# A minibinder against a nucleotidyl transferase domain from MSBL1

The surface this binder covers is made of an exposed loop and neighbouring helices, where nonpolar side chains lie among arginines and acidic residues. It belongs to a polymerase nucleotidyl transferase domain-containing protein from candidate division MSBL1. All structures and binding effects described here are computed, not measured.

Target sequence, possibly one domain of the protein: MDVKEVTKRLIKALKKAQVPYALTGGIAVNFYGFPRATHDVDVIVSLPKEKIHQPTSTLKEKNFEIIESEIEFVVEKGDRFTAQLNAYRVDFWLAKTGDQENVLERSQTQKILELQTKIITPEDLIVSKLRSGRGRDHEDMLGILIRQKEKLQEEYLTQRATALKLRGKLKELMREARKIEKEK

Starting binder, 94 residues: DTEKKFKKFLKLLKEYLKSKGYEVDFKEVLKNPLKYQVVKFSKDGNSLELYVAKFKNRIIYNLSDSSGSFLASGTVKIEDFKELLKEIKKIIEQ

Predicted complex (target, then binder):
């Protein structure tokens, strides 16, 4: 069992239950930016309370360890829940706001780990990391900026960062990426 | 040149890890425009992974444990590769 097989089972379960989803986190970073070790699977889902039974069932059919009452609580009161498959953790991030649903709507189908699957856009991945500001987020964002370059929709990215009062951080990162790209 | 310095960094890292009794595995991963070395090393049941690449005048790295938990990352100037090696050694010896 490896992260590829865990991801494959996850996507099949979500598709069967017709759950809107997008991969994010370390898998998305590996796809768009600088590769790094990742052991967990992060997925954004749209999951209204009345529709939790079917994905709970399809996940259990794929041997994910989950507790339906925990999901019911988190859907109302929280922002994420976790499922386990062997040594692997899957974090389900709930899309609850219009901005979060827009992230799902903007998501793209890409070939990842030999699967056709929905993945967060590189712009929305950068925005999420600007907000979180964890230790490795700097290198993650820098890698996306360098590897995606002109493919990034810079105006959208700037508008999103401006709305979050993070435009300065974004400009500084973009300047750093351009400086590195110009080095001989 | 930067390619020679990066190869020297990898050579010195490998020599250090082996001298400390690590089992070391190097694997190349291509992520255009970057070419990464994934260095897996283990000793006494403890395992670490280093993802490292040269890009322009930089070394880009991410060091994690076997569960993928973050230990260190950075983007350092290639001329400072010996200082990077010292930092990695320090983390490993903790």
């Amino acid at each position: 069992m490896d992260v590829k097989e865990v991801t494959k089972r996850l996507i099949k379960a979500l598709k069967k239950a017709q759950v809107p989803y997008a991969l994010t986190g370390g898998i998305a970073v590996n796809f768009y930016g600088f590769p790094r070790a990742t052991h967990d699977v992060d997925v954004i889902v749209s999951l209204p309370k009345e529709k939790i039974h079917q994905p709970t069932s399809t996940l259990k059919e794929k041997n994910f360890e989950i507790i339906e009452s925990e999901i019911e609580f988190v859907v109302e009161k929280g922002d994420r829940f976790t499922a386990q498959l062997n040594a692997y953790r899957v974090d389900f991030w709930l899309a609850k706001t219009g901005d979060q649903e827009n992230v799902l709507e903007r998501s793209q189908t890409q070939k990842i780990l030999e699967l056709q699957t929905k993945i967060i856009t590189p712009e929305d991945l950068i925005v999420s990391k600007l907000r979180s500001g964890r230790g490795r987020d700097h290198e993650d964002m820098l890698g996306i900026l360098i590897r995606q370059k002109e493919k990034l929709q810079e105006e959208y990215l700037t508008q999103r960062a401006t709305a979050l009062k993070l435009r300065g951080k974004l400009k500084e990162l973009m300047r750093e990426a351009r400086k590195i790209e110009k080095e001989k | 040149d930067t390619e020679k310095k990066f190869k020297k960094f990898l050579k010195l890292l490998k020599e250090y890890l082996k001298s400390k009794g690590y089992e070391v595995d190097f694997k190349e991963v291509l992520k255009n425009p970057l070419k990464y070395q994934v260095v897996k090393f283990s000793k006494d049941g403890n395992s670490l992974e280093l993802y490292v690449a040269k890009f322009k005048n930089r070394i880009i790295y991410n060091l994690s444990d076997s569960s993928g938990s973050f230990l260190a990352s950075g983007t350092v100037k290639i001329e400072d590769f010996k200082e990077l090696l010292k930092e990695i050694k320090k983390i490993i010896e903790q």

The binder meets the target with a β-sheet and its connecting loops. Binder residues K31, L34, Y36, Y51, I60 and N62 cover the target loop from F34 to A37. Binder F55 to R58 face the target's I146 and its C-terminal stretch around I180 and E183, while binder F70, S73 and T75 lie along the target helix bearing R136, E139 and L142.

Each variant is compared with the template, the best design up to that point. Mutations always refer to the binder.

## 1. F55H

With F55H, predicted affinity falls sharply. In the template, F55 on strand 3 rests against the target's I146, I180 and E181. With histidine there, the model cannot place the binder reliably, so no new contacts can be described. A smaller, more polar ring is probably a poor partner for the isoleucines, whose hydrocarbon surface suits phenylalanine.

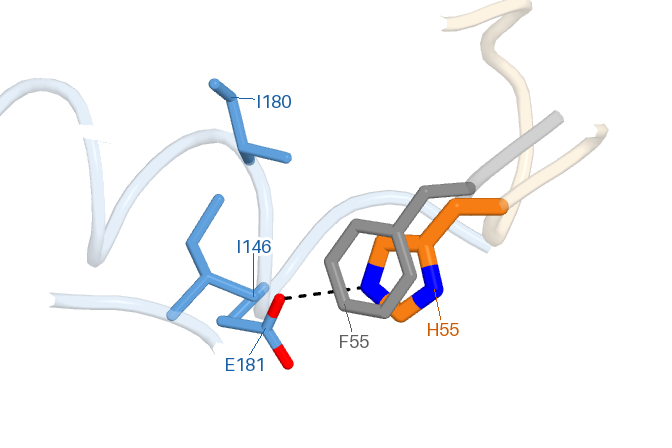
F55H near target I146, I180 and E181, with the old side chain in gray, the new one in orange and target residues in blue. In every panel, a dashed line is a polar contact in that particular model; some don't hold up in repeat predictions, and the text doesn't count them.

## 2. E49Q/T75I

E49Q/T75I comes out ahead in the prediction. On strand 5, T75 touches only the target's L142, whereas I75 also reaches target F34 and E139. Position 49, on strand 3, grazes target A37 as either residue. Binder G68 loses a backbone hydrogen bond to target R136.

Replacing threonine's hydroxyl with more hydrocarbon plausibly suits this nonpolar patch, though the variant does not separate its two mutations. Both enter the template.

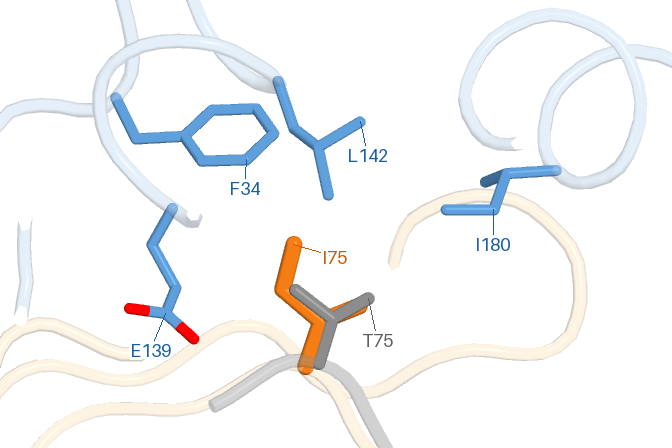
T75I with target F34, E139, L142 and I180.

## 3. E23K/I60A/G68Y

The E23K/I60A/G68Y variant is much less likely to bind, by the model. Position 23, on strand 1, stays clear of the target. On strand 4, A60 still meets target F34, but with far less side chain than isoleucine offers. In a loop, Y68 presses against target A37 and H39, which glycine only brushed.

Binder K31 also loses its packing against target P35 and R147, and binder Y36 leaves target F34. The loss cannot be assigned to any one mutation, and the template stays.

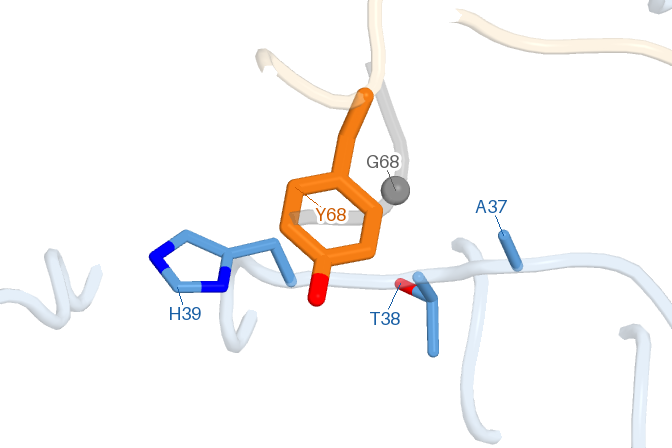
G68Y, one of this variant's mutations, with target A37, T38 and H39.

## 4. G68Y

G68Y on its own is expected to hurt binding. The tyrosine again lies against target A37 and H39, where glycine made only glancing contact, so the added contact does not explain the result. Glycine may allow a loop conformation that other residues adopt less easily, or the ring may crowd this edge of the site. The template keeps G68.

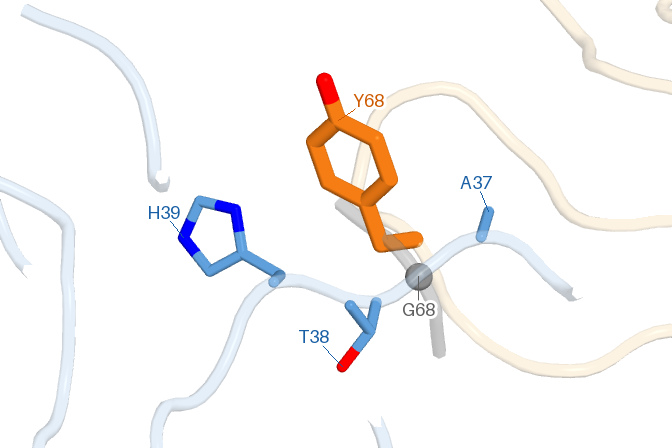
G68Y with target A37, T38 and H39.

## 5. K31I/R58H/S67L

K31I/R58H/S67L is inferior by the score. On strand 1, I31 retains contact with target P35 but lacks lysine's hydrogen bond to the target N30 backbone and its contact with target R147. On strand 4, H58 still touches target I180 and E183, but a hydrogen bond to E183 replaces arginine's salt bridge. Loop position 67 only skims target H39, before and after.

Giving up the ion pair is a plausible cost, although the changes at 31 and 67 may contribute. None is carried forward.

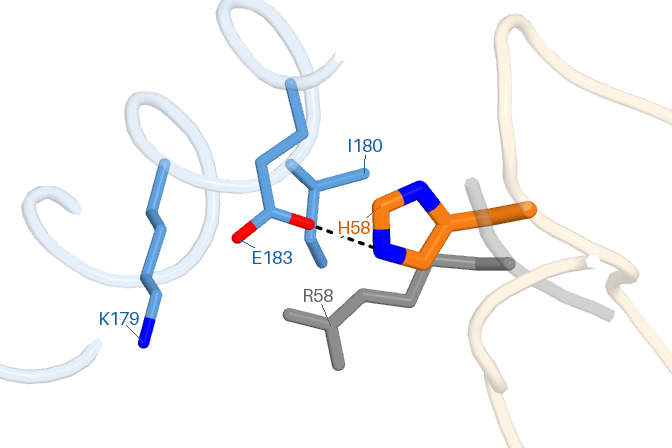
R58H with target K179, I180 and E183.

## 6. N57D

Predicted affinity drops steeply with N57D. This loop residue lies against target E183 as either asparagine or aspartate, but aspartate brings a negative charge up to the glutamate. The neighbouring binder R58 also loses its salt bridge to E183. Because the shape hardly changes, repulsion and the broken ion pair are the likely causes. N57 stays.

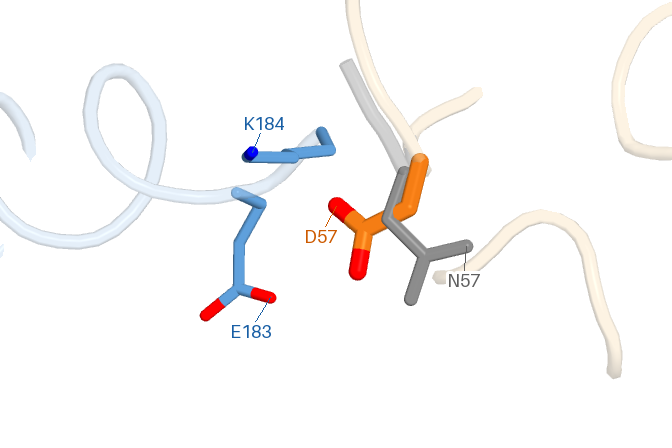
N57D with target E183 and K184.

## 7. I75M

I75M comes out behind in the prediction. Methionine keeps the contacts with target F34 and L142 and exchanges target E139 for I180. Elsewhere, binder L34 leaves target R147 and binder N57 leaves target E183, although the binder G68 hydrogen bond to target R136 returns.

Both side chains are nonpolar, so shape probably decides the matter: compact, branched isoleucine may fit better than a long, flexible chain. I75 remains.

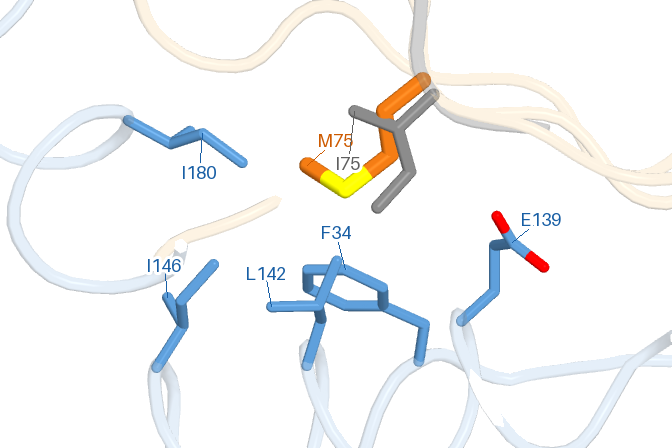
I75M with target F34, E139, L142, I146 and I180.

## 8. S73R

S73R makes the binder more likely to bind, by the model. Serine, on strand 5, offers a hydrogen bond to target E139. Arginine forms a salt bridge with that glutamate, lies along target R136 and E139, and donates a hydrogen bond to the target G135 backbone. Binder K31 also gains a backbone hydrogen bond to target R147.

A long, positive side chain appears well matched to this spot, where an acid and a backbone acceptor are both in reach. R73 joins the template.

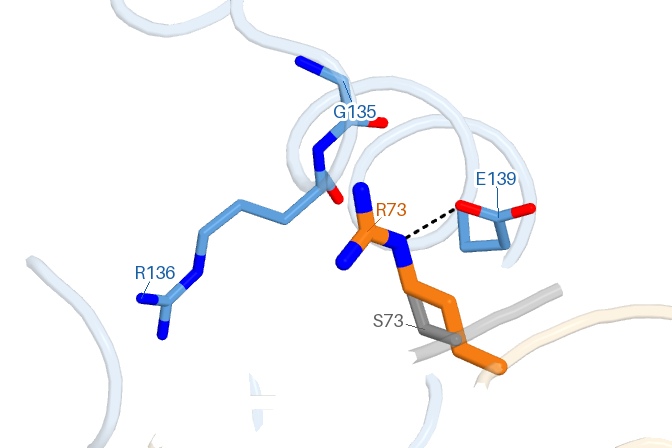
S73R with target G135, R136 and E139.

## 9. F55R/K56N

For F55R/K56N, predicted affinity falls. R55 forms a salt bridge with target E181, but it abandons phenylalanine's contacts with target I146 and I180 and approaches the positive target K149. In the adjoining loop, K56 rested against target E181 and E183, while N56 hydrogen-bonds to the backbone of target I180 and E181 and touches K184.

The new polar interactions seem not to repay the lost nonpolar contact. That reading agrees with F55H, though K56N may share in the outcome. The template is unchanged.

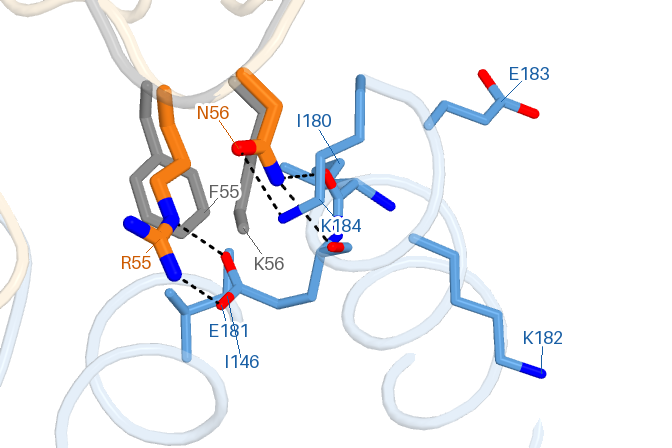
F55R and K56N with target I146 and I180 to K184.

## 10. K31V/N62S/I92L

K31V/N62S/I92L is superior by the score. V31 gives up lysine's hydrogen bonds but stays against target P35 and R147, without putting a positive charge beside that arginine. On strand 4, S62 only grazes target P35 and R36, whereas asparagine lay firmly against R36. Position 92, in helix 2, is away from the interface.

Relief of repulsion is one possible explanation. However, I31 also removed the charge in a variant that fell behind, albeit with other mutations and without the R147 contact. No single change can take the credit, and all three enter the template.

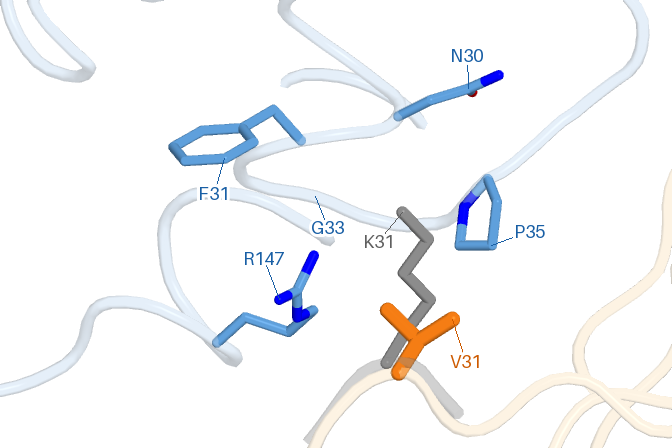
K31V with target N30, F31, G33, P35 and R147.

## 11. R58L/G68Y

R58L/G68Y comes out far behind in the prediction. Leucine scarcely reaches target I180 and loses arginine's salt bridge to target E183. Y68 covers target A37 to H39 and hydrogen-bonds to H39. Binder V31 moves from target P35 and R147 to target F31, and binder N32 loses its backbone hydrogen bond to R147.

G68Y was unfavorable on an earlier template, and the missing salt bridge probably adds to the cost. Neither mutation is kept.

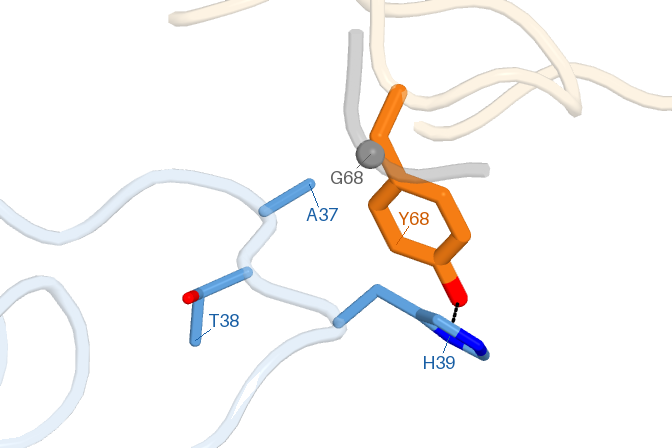
G68Y, from the R58L/G68Y variant, with target A37, T38 and H39.

## 12. I60A

The single mutation I60A is expected to hurt binding. Alanine still touches target F34, but the surrounding contacts rearrange. Binder L34 loses target F34, binder F55 gains it, and binder V31 slips off target P35 and R147. Isoleucine's bulk probably fills the space beside the aromatic ring and holds neighbouring contacts in register. I60 stays.

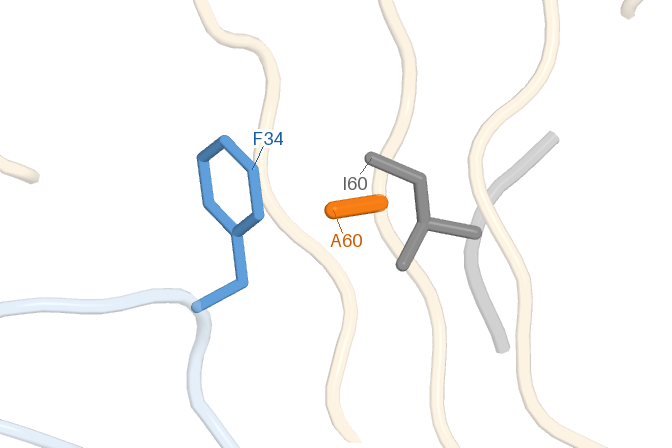
I60A with target F34.

## 13. D1N

D1N leaves predicted affinity about where it was. The binder's first residue makes no lasting contact with the target in either form, so removing its charge has little to act on. The template retains D1.

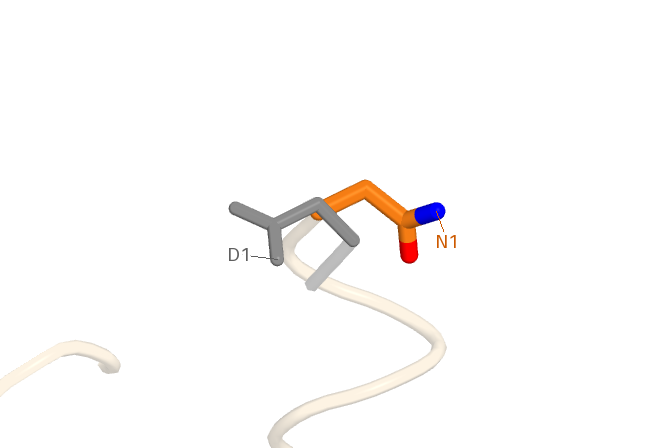
D1N, with no target residue near enough to be drawn.

## 14. R58L

With R58L alone, the binder is far less likely to bind, by the model. Arginine lies against target I180 and E183 and pairs with the glutamate, while leucine merely brushes I180. As in variant 11, binder V31 and N32 lose their contacts with target R147.

This mutation is therefore enough for a large predicted loss. Arginine's reach and charge appear to outweigh its proximity to the positive target K179, and R58 remains.

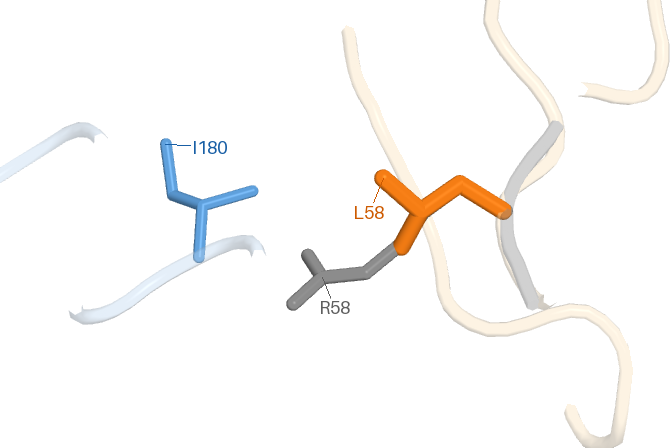
R58L near target I180, with the old binder superimposed on the new pose.

## 15. Q49E

Q49E, which restores the starting residue, comes out about level in the prediction. Glutamine skims target A37, and glutamate skims A37 and H39. The indifference of this position suggests that T75I supplied the gain in variant 2, although the template has changed since then. Q49 is retained.

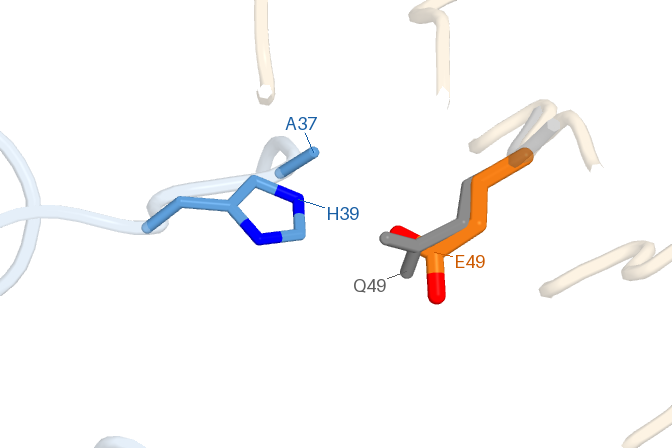
Q49E with target A37 and H39.

## 16. R58L/G68Y/F70V

R58L/G68Y/F70V is greatly inferior by the score. L58 again lacks the salt bridge to target E183, and Y68 again lies over target A37 to H39. Loop residue F70 rested against target R36 and R136, but valine holds neither. The binder shifts on the target, with V31 leaving target P35 and R147.

An aromatic ring is a good partner for arginines, so losing it may matter. Yet R58L alone gives a large predicted loss, and the share due to F70V is unknown. The template stands.

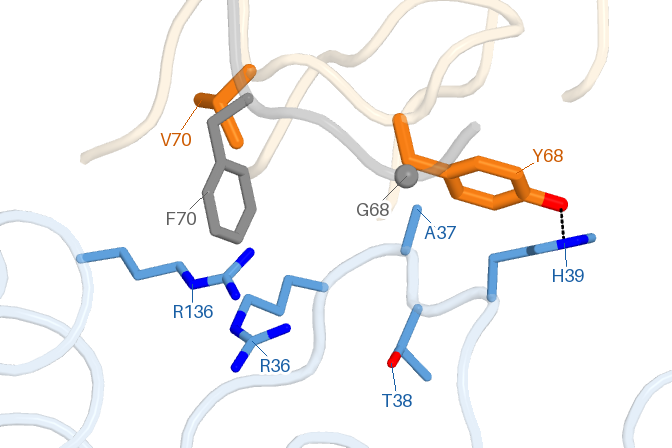
G68Y and F70V with target R36, A37, T38, H39 and R136.

## What the target wants from a binder

The best design is variant 10, which carries K31V/E49Q/N62S/S73R/T75I/I92L. It comes out far ahead of the starting binder in the prediction, and its interface is modelled with confidence.

Final binder: DTEKKFKKFLKLLKEYLKSKGYEVDFKEVLVNPLKYQVVKFSKDGNSLQLYVAKFKNRIIYSLSDSSGSFLARGIVKIEDFKELLKEIKKILEQ

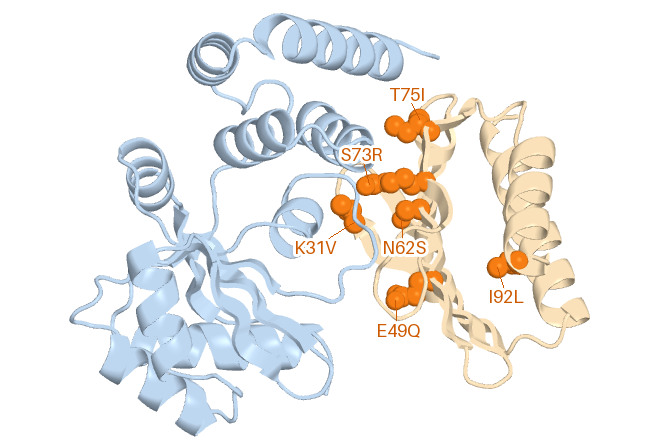
The final complex, with the target in pale blue, the binder in pale orange and side chains that differ from the start as orange spheres.

The predictions favor well-fitted nonpolar side chains over the target's hydrophobic patches: phenylalanine at binder position 55 against I146 and I180, isoleucine at 60 against F34, and isoleucine at 75 against L142. On either side, they favor arginines that reach target acids. Binder R58 pairs with E183, and binder R73 pairs with E139 and, in the final model, D140.

Binder V31, N32, L34, Y36, Y51 and F70 complete the interface around target F34 to A37, R136 and R147, though none is tested alone. Positions 1 and 49 tolerate either an acid or its amide.

The predictions disfavor an acid at binder position 57 beside target E183, a polar replacement at 55, leucine at 58, alanine at 60 and methionine at 75. They also prefer glycine to tyrosine at 68, even though tyrosine touches more of the target.